# Fitting an antibody to a Trm112 family protein

A lone tryptophan near the C terminus marks this site on a gammaproteobacterial Trm112 family protein, alongside a short helix and charged loops. All structures and binding effects here come from computation, not laboratory measurement.

Target: MDPRLLEILCCPITRRPLQELKSEVLDRVNKAIASGKVRNHGGAEIHESLAGALVTTDGDLVYPVRDGVPVLLEEECIHWAAFND

Starting antibody Fv: VH: QVQLQESGPGLVAPSQSLSITCTVSGFPVADYKVNWVRQPPGKGLEWLGMIRTDGKTHYNSALKSRLSISKDNSKSQVFLKMNSLHTDDTARYYCARNDYYGMAYWGQGTTVTVSS VL: DIVLTQSPASLSASVGETVTITCRASGNIDWNLAWYQQKQGKSPQLLVYYADILDDGVPSRFSGSGSGTQYSLKINSLQPDDFGSYYCQHGTSSSATFGGGTKLEIK

Here is the predicted structure of the unmutated complex.
């Protein structure tokens, strides 16, 4: 992702900074998606694997990146920290 | 450069209270969870509690009644208070920044001795 | 509350040996396990997270494995710098707990 774009983006819910999810952690998110147990904030089941994602610095919220474009919509985020509880 | 540094009283009498300050630099304390962890001499690590980015706190259930964690985002500081000290509370006390994958950055720790 | 039981509590080994340290959880923790190394007189350092992912800069001779309630840290071809204490750790969004530790000593 363009570092200049990442510097100006923030989480639409918390307004905290975002960082790229490490590829190894993205693989773990995609395994969770494949298990059929992941829902986004809006309540939709997530079925397709993510090609990329952004995460809040505290790890609570994960936003998909689709076709190189961050999907920074409240309803689209995954409550990743809570999922792992 | 991410750094955390603990500053505490060194020696405290039993039944008194302990106050330790974690001063951070290289990151906004508002953006990360911060943990408190202690280690008695020759013993293992014990998690004490955390403060989340929104200011909510969580504590080790065995110690909860004696602990208070707070922060001042503008001063880049996190505070630990422990009441009703016993000699068993003698330990090295650490603060650690919790990145989304783990406690990646730790302070050097500060030793607190609880003795008459 | 999850309790983590590490074994062995202490271990002696020689440079060049391979060792395995285990961590058992009192309930299913679904790969939410980290490993920390603590050298004598130093702060802990993160080695492994999510059971099997190495932190940046950690040598590939370290590896984590496990699932459910049973986890292991393997250290291939021990180096002098690997001696110290090792702790497993499980955490949630609101809690954390450490295993009792394993002290790895030079033989």
């Amino acid at each position: 992702m363009d570092p200049r774009l990442l510097e100006i983006l923030c989480c639409p819910i918390t307004r905290r900074p975002l960082q790229e999810l490490k590829s190894e952690v993205l693989d773990r998110v995609n395994k969770a998606i494949a298990s059929g147990k992941v829902r986004n904030h809006g309540g939709a089941e997530i079925h397709e694997s993510l090609a990329g994602a952004l995460v809040t610095t505290d790890g609570d919220l994960v936003y998909p990146v689709r076709d190189g474009v961050p999907v920074l919509l409240e309803e689209e985020c995954i409550h990743w920290a809570a999922f792992n509880d | 450069q991410v750094q955390l540094q603990e500053s505490g009283p060194g020696l405290v009498a039993p039944s008194q209270s302990l106050s330790i300050t974690c001063t951070v630099s290289g990151f906004p304390v508002a953006d990360y969870k911060v943990n408190w962890v202690r280690q008695p001499p020759g013993k293992g690590l014990e998690w004490l509690g955390m403060i989340r980015t929104d200011g909510k706190t969580h504590y080790n259930s065995a110690l909860k009644s004696r602990l208070s964690i707070s922060k001042d985002n503008s001063k880049s500081q996190v505070f630990l208070k422990m009441n009703s000290l016993h000699t068993d509370d003698t330990a090295r006390y650490y603060c650690a920044r919790n990145d989304y994958y783990g406690m990646a950055y730790w302070g050097q720790g500060t030793t607190v001795t609880v003795s008459s | 509350d999850i309790v983590l039981t590490q074994s062995p509590a202490s271990l002696s080994a020689s440079v060049g040996e391979t060792v395995t340290i285990t961590c058992r959880a009192s309930g299913n923790i679904d790969w939410n396990l980290a490993w920390y190394q603590q050298k004598q007189g130093k702060s802990p350092q993160l080695l492994v997270y999510y059971a099997d992912i190495l932190d940046d800069g950690v040598p590939s001779r370290f590896s984590g494995s496990g699932s459910g309630t049973q986890y292991s840290l393997k250290i291939n071809s021990l180096q002098p710098d690997d001696f110290g204490s090792y702790y497993c750790q499980h955490g949630t969004s609101s809690s954390a707990t450490f295993g009792g530790g394993t002290k790895l000593e030079i033989k």

Numbering runs sequentially along each chain. Antibody residues are marked heavy-chain or light-chain; unmarked residues are the target's. Each variant is made from, and compared with, the best so far, called the working design.

## Variant 1

Heavy-chain Tyr32Asn/Lys33Asn/Arg52Tyr replaces a ring against Thr57 and the salt bridges to Asp60. How does this variant bind?

It is predicted to bind more weakly. The asparagines only graze Thr57 and Asp58, the tyrosine finds no partner, and heavy-chain Asp31 loses Arg16. Removing both packing and positive charge beside this acidic loop probably hurts.

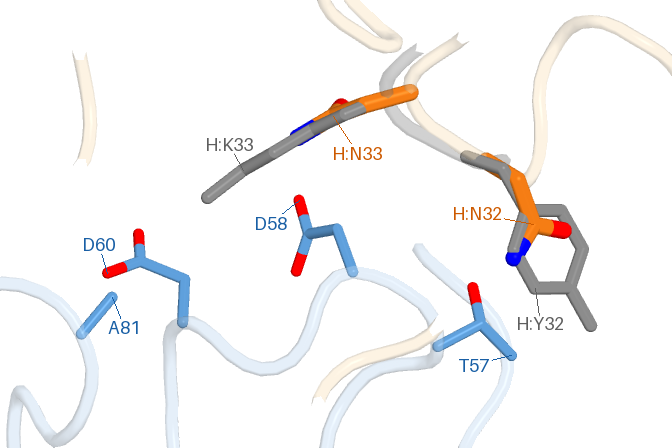
Heavy-chain Lys33Asn/Tyr32Asn near Thr57, Asp58 and Asp60, with old side chains gray, new ones orange and target residues blue. Dashes in these pictures mark polar contacts in a single prediction; the text follows the consensus of the predictions, so the two can differ.

## Variant 2

Heavy-chain Tyr32Glu comes with light-chain Tyr50Phe/Ser93Ala, whose original hydroxyls can hydrogen-bond to Trp80 and Asp85, respectively. Does binding go down?

Yes, predicted binding drops. The phenylalanine still packs against Val25 and Trp80, but those hydrogen bonds vanish, and the glutamate sits near acidic Asp58. Any of these could contribute.

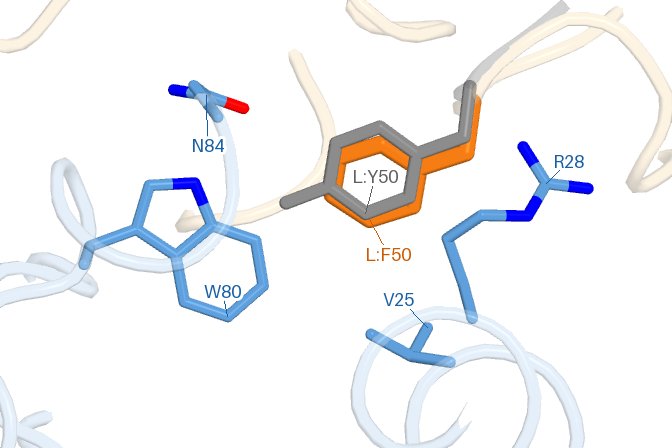
Light-chain Tyr50Phe near Val25, Arg28 and Trp80.

## Variant 3

Heavy-chain Tyr100Phe alters a CDR-H3 ring nestled among Gln19, Leu21, Val25 and Val55 and hydrogen-bonded to Lys22's backbone. Light-chain Tyr50Asn/Thr92Asp changes contacts with Trp80 and Asp85. Is the target held more firmly?

No, far less firmly in the model. The pose shifts, the phenylalanine cannot make the Lys22 bond, and the asparagine keeps only a backbone bond to Arg28. Both tyrosines may help position the antibody.

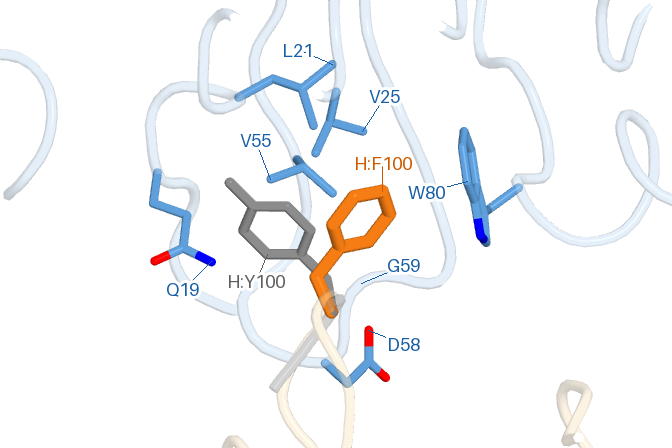
Heavy-chain Tyr100Phe among Gln19, Leu21, Val25 and Val55.

## Variant 4

Heavy-chain Tyr32Asn joins light-chain Tyr49Met/Tyr50Leu, removing rings from Thr57 and from around Lys22, Val25 and Trp80. Does this variant bind more tightly?

No, it is predicted to bind far less tightly. Its placement is too uncertain for contacts to explain why.

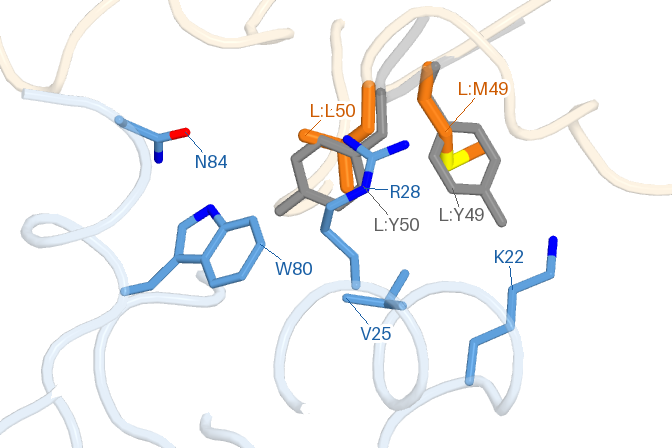
Light-chain Tyr50Leu/Tyr49Met near Lys22, Val25 and Trp80.

## Variant 5

Heavy-chain Thr53Pro/Tyr101Met changes a hydrogen bond to Asp58 and packing against Lys22, while light-chain Tyr50Arg replaces the ring by Trp80. Would I regret ordering it?

Probably; computed binding gets much worse. Again no reliable pose emerges, leaving the cause open.

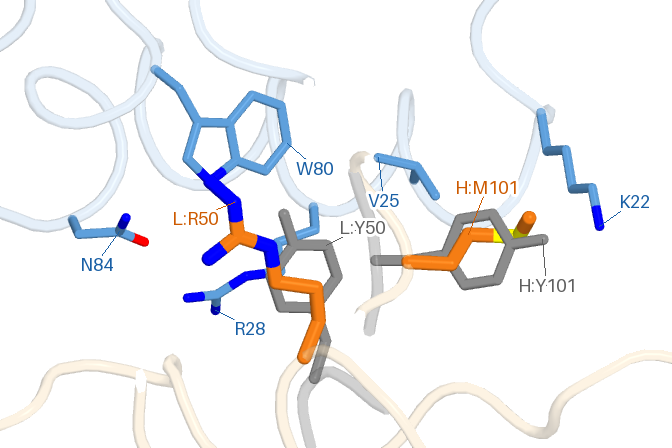
Light-chain Tyr50Arg and heavy-chain Tyr101Met near Lys22, Arg28 and Trp80.

## Variant 6

Heavy-chain Ala30Val/Asp31Tyr alters CDR-H1 beside Arg16, which the aspartate salt-bridges. Light-chain Thr92Gly removes packing against Asp85. Is this a weaker binder?

No, predicted binding is about unchanged, and the working design stays. The tyrosine lies against Arg16 and Pro17 and keeps the backbone bond to Thr57, so packing may substitute for the salt bridge.

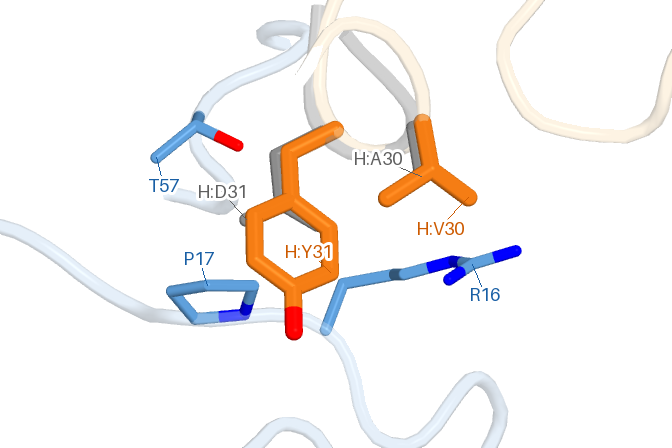
Heavy-chain Asp31Tyr/Ala30Val near Arg16, Pro17 and Thr57.

## Variant 7

Heavy-chain Tyr32Phe/Arg52Tyr/Tyr100His changes residues facing Thr57, Asp60 and the Leu21 pocket, respectively. How does binding compare?

It is modelled as weaker. The phenylalanine keeps Thr57, but the arginine's salt bridge goes. Histidine bonds to Gln19 while giving up Leu21, Lys22 and Val25, suggesting it underfills the pocket.

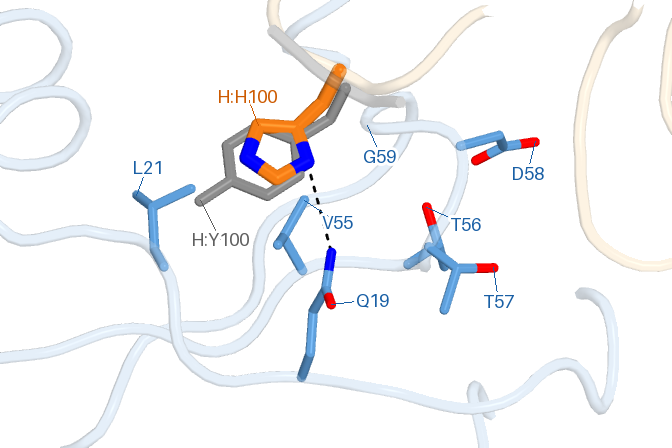
Heavy-chain Tyr100His near Gln19, Leu21 and Val55.

## Variant 8

Heavy-chain Tyr32His/Asp99Gly changes residues beside Thr57, and light-chain Thr92Ser trims one against Asp85. Does binding fall?

Yes, the prediction falls sharply. Local contacts change little, but heavy-chain Arg52 and Thr53 lose their bonds to Asp60 and Asp58. Glycine might loosen CDR-H3, though the contacts do not settle this.

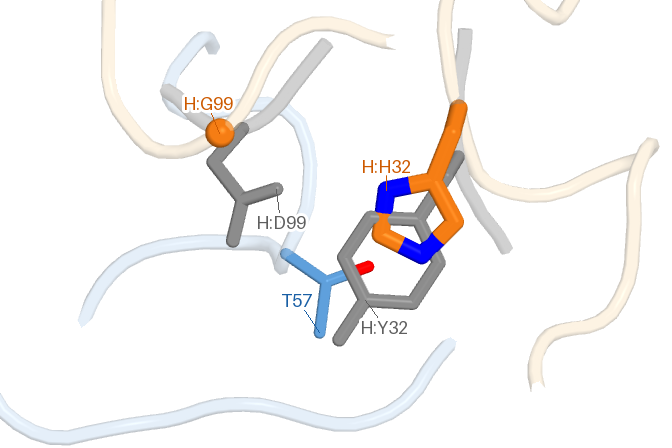
Heavy-chain Tyr32His/Asp99Gly near Thr57.

## Variant 9

Heavy-chain Thr53Tyr and light-chain Tyr50Arg/Ser93Thr replace hydrogen-bond partners of Asp58, Trp80 and Asp85. Is the grip firmer?

No, it is predicted to be much looser. Those bonds all disappear, and the tyrosine lies against Thr14 and Arg16 instead. Placing arginine near Arg28 may add repulsion.

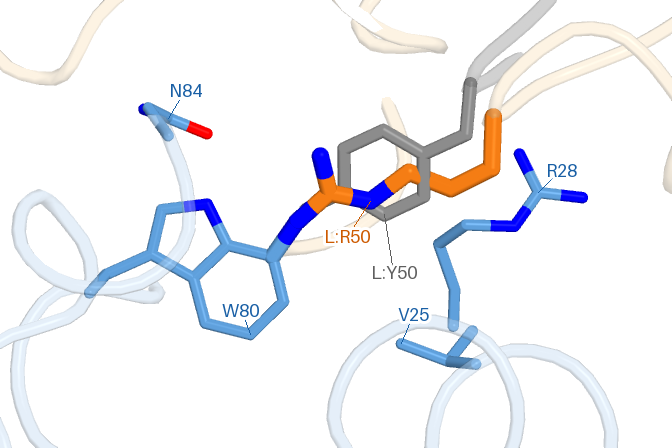
Light-chain Tyr50Arg near Val25, Arg28 and Trp80.

## Variant 10

Heavy-chain Tyr100Asp replaces the pocket ring, and light-chain Asp56Tyr/Ser93Thr changes partners of Lys22 and Asp85. Does it bind more tightly?

No, far less tightly by prediction. The threonine keeps Asp85, but the Lys22 salt bridge goes and the aspartate abandons Leu21, Val25 and Val55. A small charged group probably suits that greasy pocket poorly.

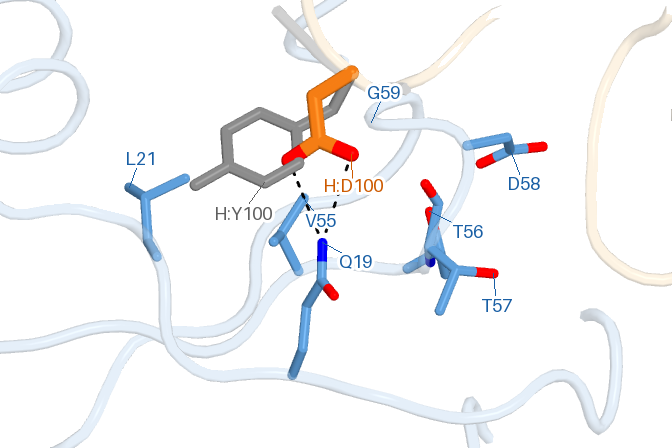
Heavy-chain Tyr100Asp near Gln19, Leu21 and Val55.

## Variant 11

Heavy-chain Thr53Ser trims the CDR-H2 residue bonded to Asp58. Light-chain Asp30Glu/Thr92Gly changes a residue without steady contact and one against Asp85. Would ordering this be a mistake?

No, predicted binding improves, and this becomes the working design. Serine keeps Asp58 and adds packing and a backbone hydrogen bond with Arg16, perhaps because losing a methyl lets it approach. The light-chain mutations make only glancing contact but could share the credit.

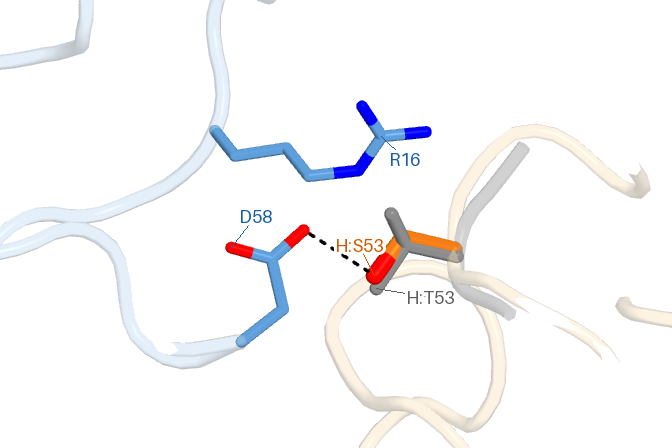
Heavy-chain Thr53Ser near Arg16 and Asp58.

## Variant 12

Heavy-chain Asn98Leu changes a residue with no steady contact. Light-chain Asn32Asp/Gly91Ser alters one bonded to Asn84's backbone and one brushing Asp85. Does binding weaken?

No, it is computed to be about the same, so nothing is kept. In a shifted pose, the leucine and heavy-chain Lys33 engage Phe83, while the aspartate leaves Asn84 and backbone bonds to Arg16 break. Gains and losses may cancel.

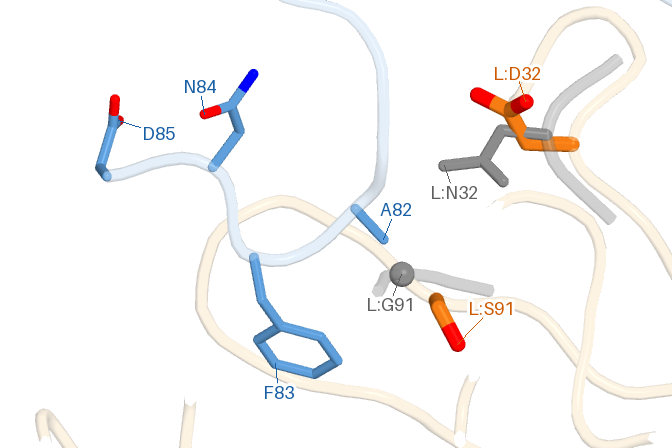
Light-chain Asn32Asp/Gly91Ser near Phe83, Asn84 and Asp85.

## Variant 13

Heavy-chain Tyr32His/Asp54Gln/Tyr100Trp changes residues on Thr57, near Arg16 and in the pocket. How does it compare?

It is predicted to bind far more weakly. Histidine only skims Thr57, and tryptophan loses Gln19, Val55 and the Lys22 hydrogen bond. Extra bulk apparently cannot replace tyrosine's shape and hydroxyl.

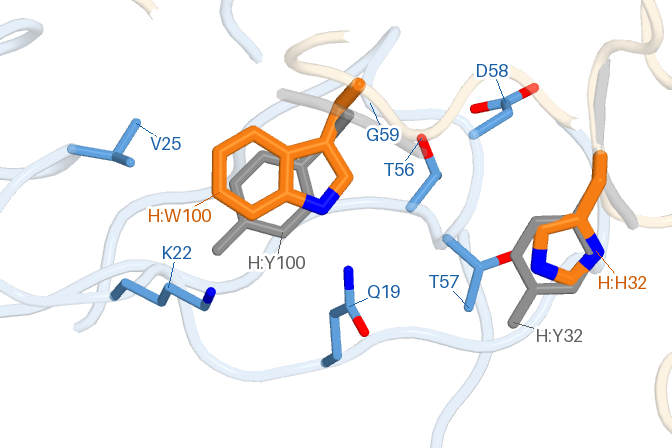
Heavy-chain Tyr100Trp/Tyr32His near Gln19, Lys22, Val25 and Thr57.

## Variant 14

Light-chain Asn32Asp/Gly91Ser/Gly92Ser changes the partner of Asn84's backbone and the glycines grazing Asp85. Does binding go down?

No, it goes up in the model, giving a new working design. The aspartate hydrogen-bonds to Asn84, while light-chain Glu30 gains packing on Asn84 and light-chain Trp31 on Trp80 and Phe83. The serines may steady CDR-L3. Variant 12 shares the first two mutations without a gain, so context seems to matter.

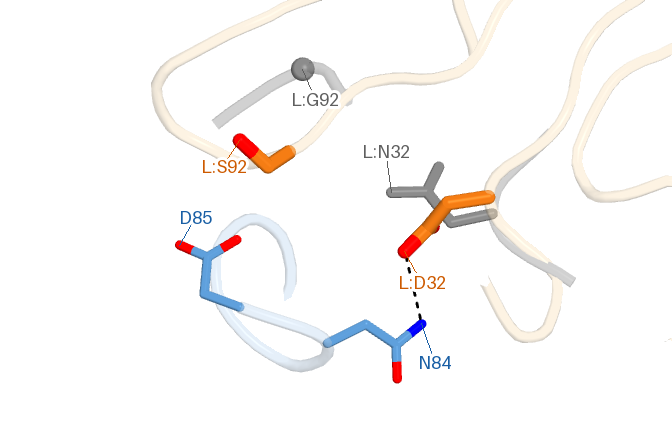
Light-chain Asn32Asp/Gly92Ser near Asn84 and Asp85.

## Variant 15

Heavy-chain Ser53Asp/Asp54Ser moves a negative charge onto the position touching Arg16 and Asp58. Light-chain Glu30Ile changes a residue against Asn84. Is the target held more firmly?

No, the predicted hold is far weaker. The aspartate salt-bridges Arg16 but crowds like-charged Asp58, and heavy-chain Lys33 loses Asp60. Repulsion plausibly outweighs the new attraction.

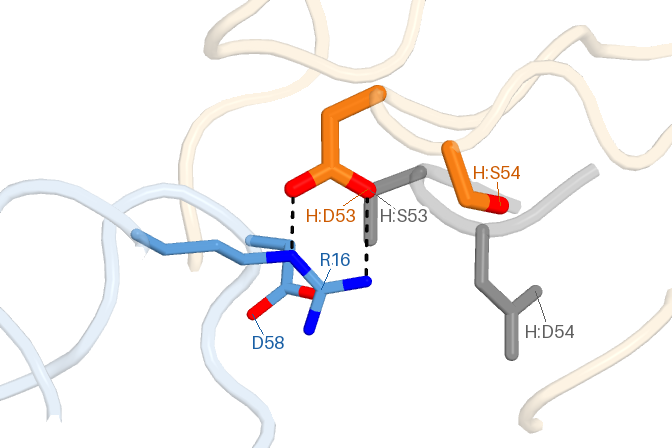
Heavy-chain Ser53Asp/Asp54Ser near Arg16 and Asp58.

## Variant 16

Heavy-chain Asp31His/Ser53Asn changes partners of Arg16 and Asp58, and light-chain Ser92His enlarges a residue near Asp85. Is binding tighter?

No, it is expected to be much weaker. Histidine at heavy-chain 31 neither salt-bridges nor packs against Arg16, and the asparagine bonds Arg16 but releases Asp58. Light-chain contacts with Phe83 and Asn84 also lapse, so the damage is probably shared.

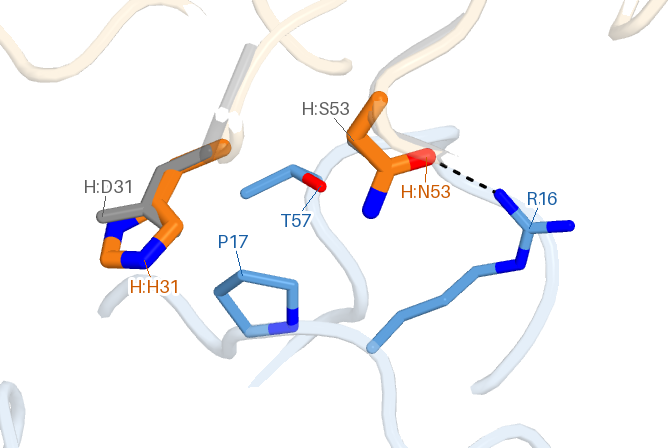
Heavy-chain Asp31His/Ser53Asn near Arg16, Pro17 and Thr57, with the old binder laid onto the new pose.

## Variant 17

Heavy-chain Asp31Arg/Tyr101Ile and light-chain Glu30Asp change residues contacting Arg16, Lys22 and Asn84, respectively. Would I regret this order?

Probably, since predicted binding worsens greatly. The aspartate gains a salt bridge to Lys37, but the isoleucine loses Lys22. The new arginine forfeits the bridge to Arg16 and may repel it.

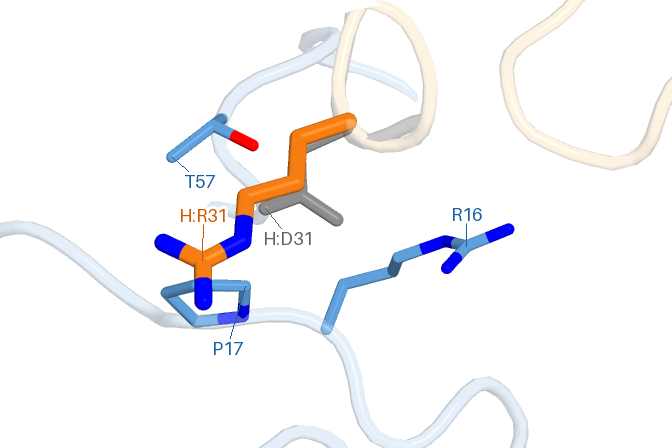
Heavy-chain Asp31Arg near Arg16, Pro17 and Thr57.

## Variant 18

Heavy-chain Pro28Ser/Arg52Leu/Asn98Leu replaces a salt bridge to Asp60 and two residues without steady contacts. Does this make a weaker binder?

No, a stronger one by prediction, and it becomes the working design. None of the new residues steadily touches the target, so contacts do not explain the gain. The arginine seems dispensable here, with heavy-chain Lys33 still pairing with Asp60.

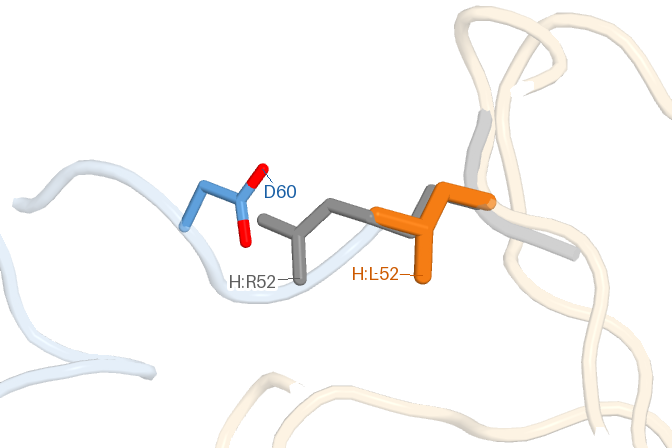
Heavy-chain Arg52Leu near Asp60.

## What the target wants

Variant 18 is the best overall, with a confidently modelled interface and far better predicted binding than the start. It carries heavy-chain Pro28Ser/Arg52Leu/Thr53Ser/Asn98Leu and light-chain Asp30Glu/Asn32Asp/Gly91Ser/Thr92Ser.

Final design: VH: QVQLQESGPGLVAPSQSLSITCTVSGFSVADYKVNWVRQPPGKGLEWLGMILSDGKTHYNSALKSRLSISKDNSKSQVFLKMNSLHTDDTARYYCARLDYYGMAYWGQGTTVTVSS VL: DIVLTQSPASLSASVGETVTITCRASGNIEWDLAWYQQKQGKSPQLLVYYADILDDGVPSRFSGSGSGTQYSLKINSLQPDDFGSYYCQHSSSSSATFGGGTKLEIK

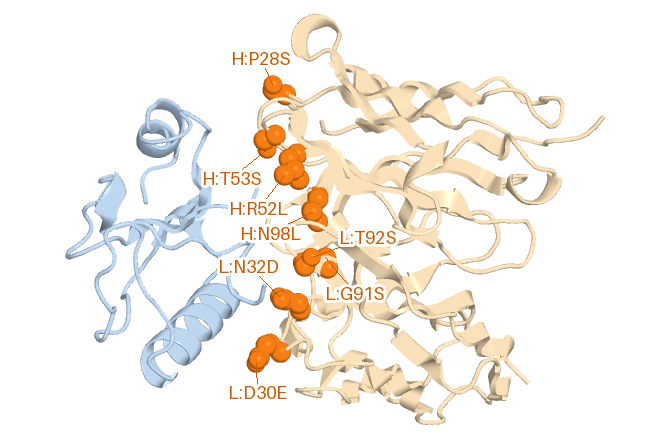
The final complex, target pale blue and binder pale orange, with side chains that differ from the start as orange spheres.

Because mutations always came in groups, single-position lessons are inferences. The predictions favor tyrosine at heavy-chain 100, filling the Leu21 pocket and bonding to Lys22's backbone, and at light-chain 50, packing on Val25 and bonding to Trp80.

At the acidic loop, they favor heavy-chain Tyr32 against Thr57, Lys33 paired with Asp60, and a small, neutral Ser53 between Arg16 and Asp58. Toward the target's tail, they favor light-chain Trp31 against Trp80 and Phe83, Asp32 bonded to Asn84, and a hydroxyl at 93 for Asp85. Light-chain Asp52 and Asp56 complement Arg28 and Lys22.

The predictions argue against replacing either central tyrosine, putting bulk or negative charge at heavy-chain 53, and placing arginine beside Arg16 or Arg28.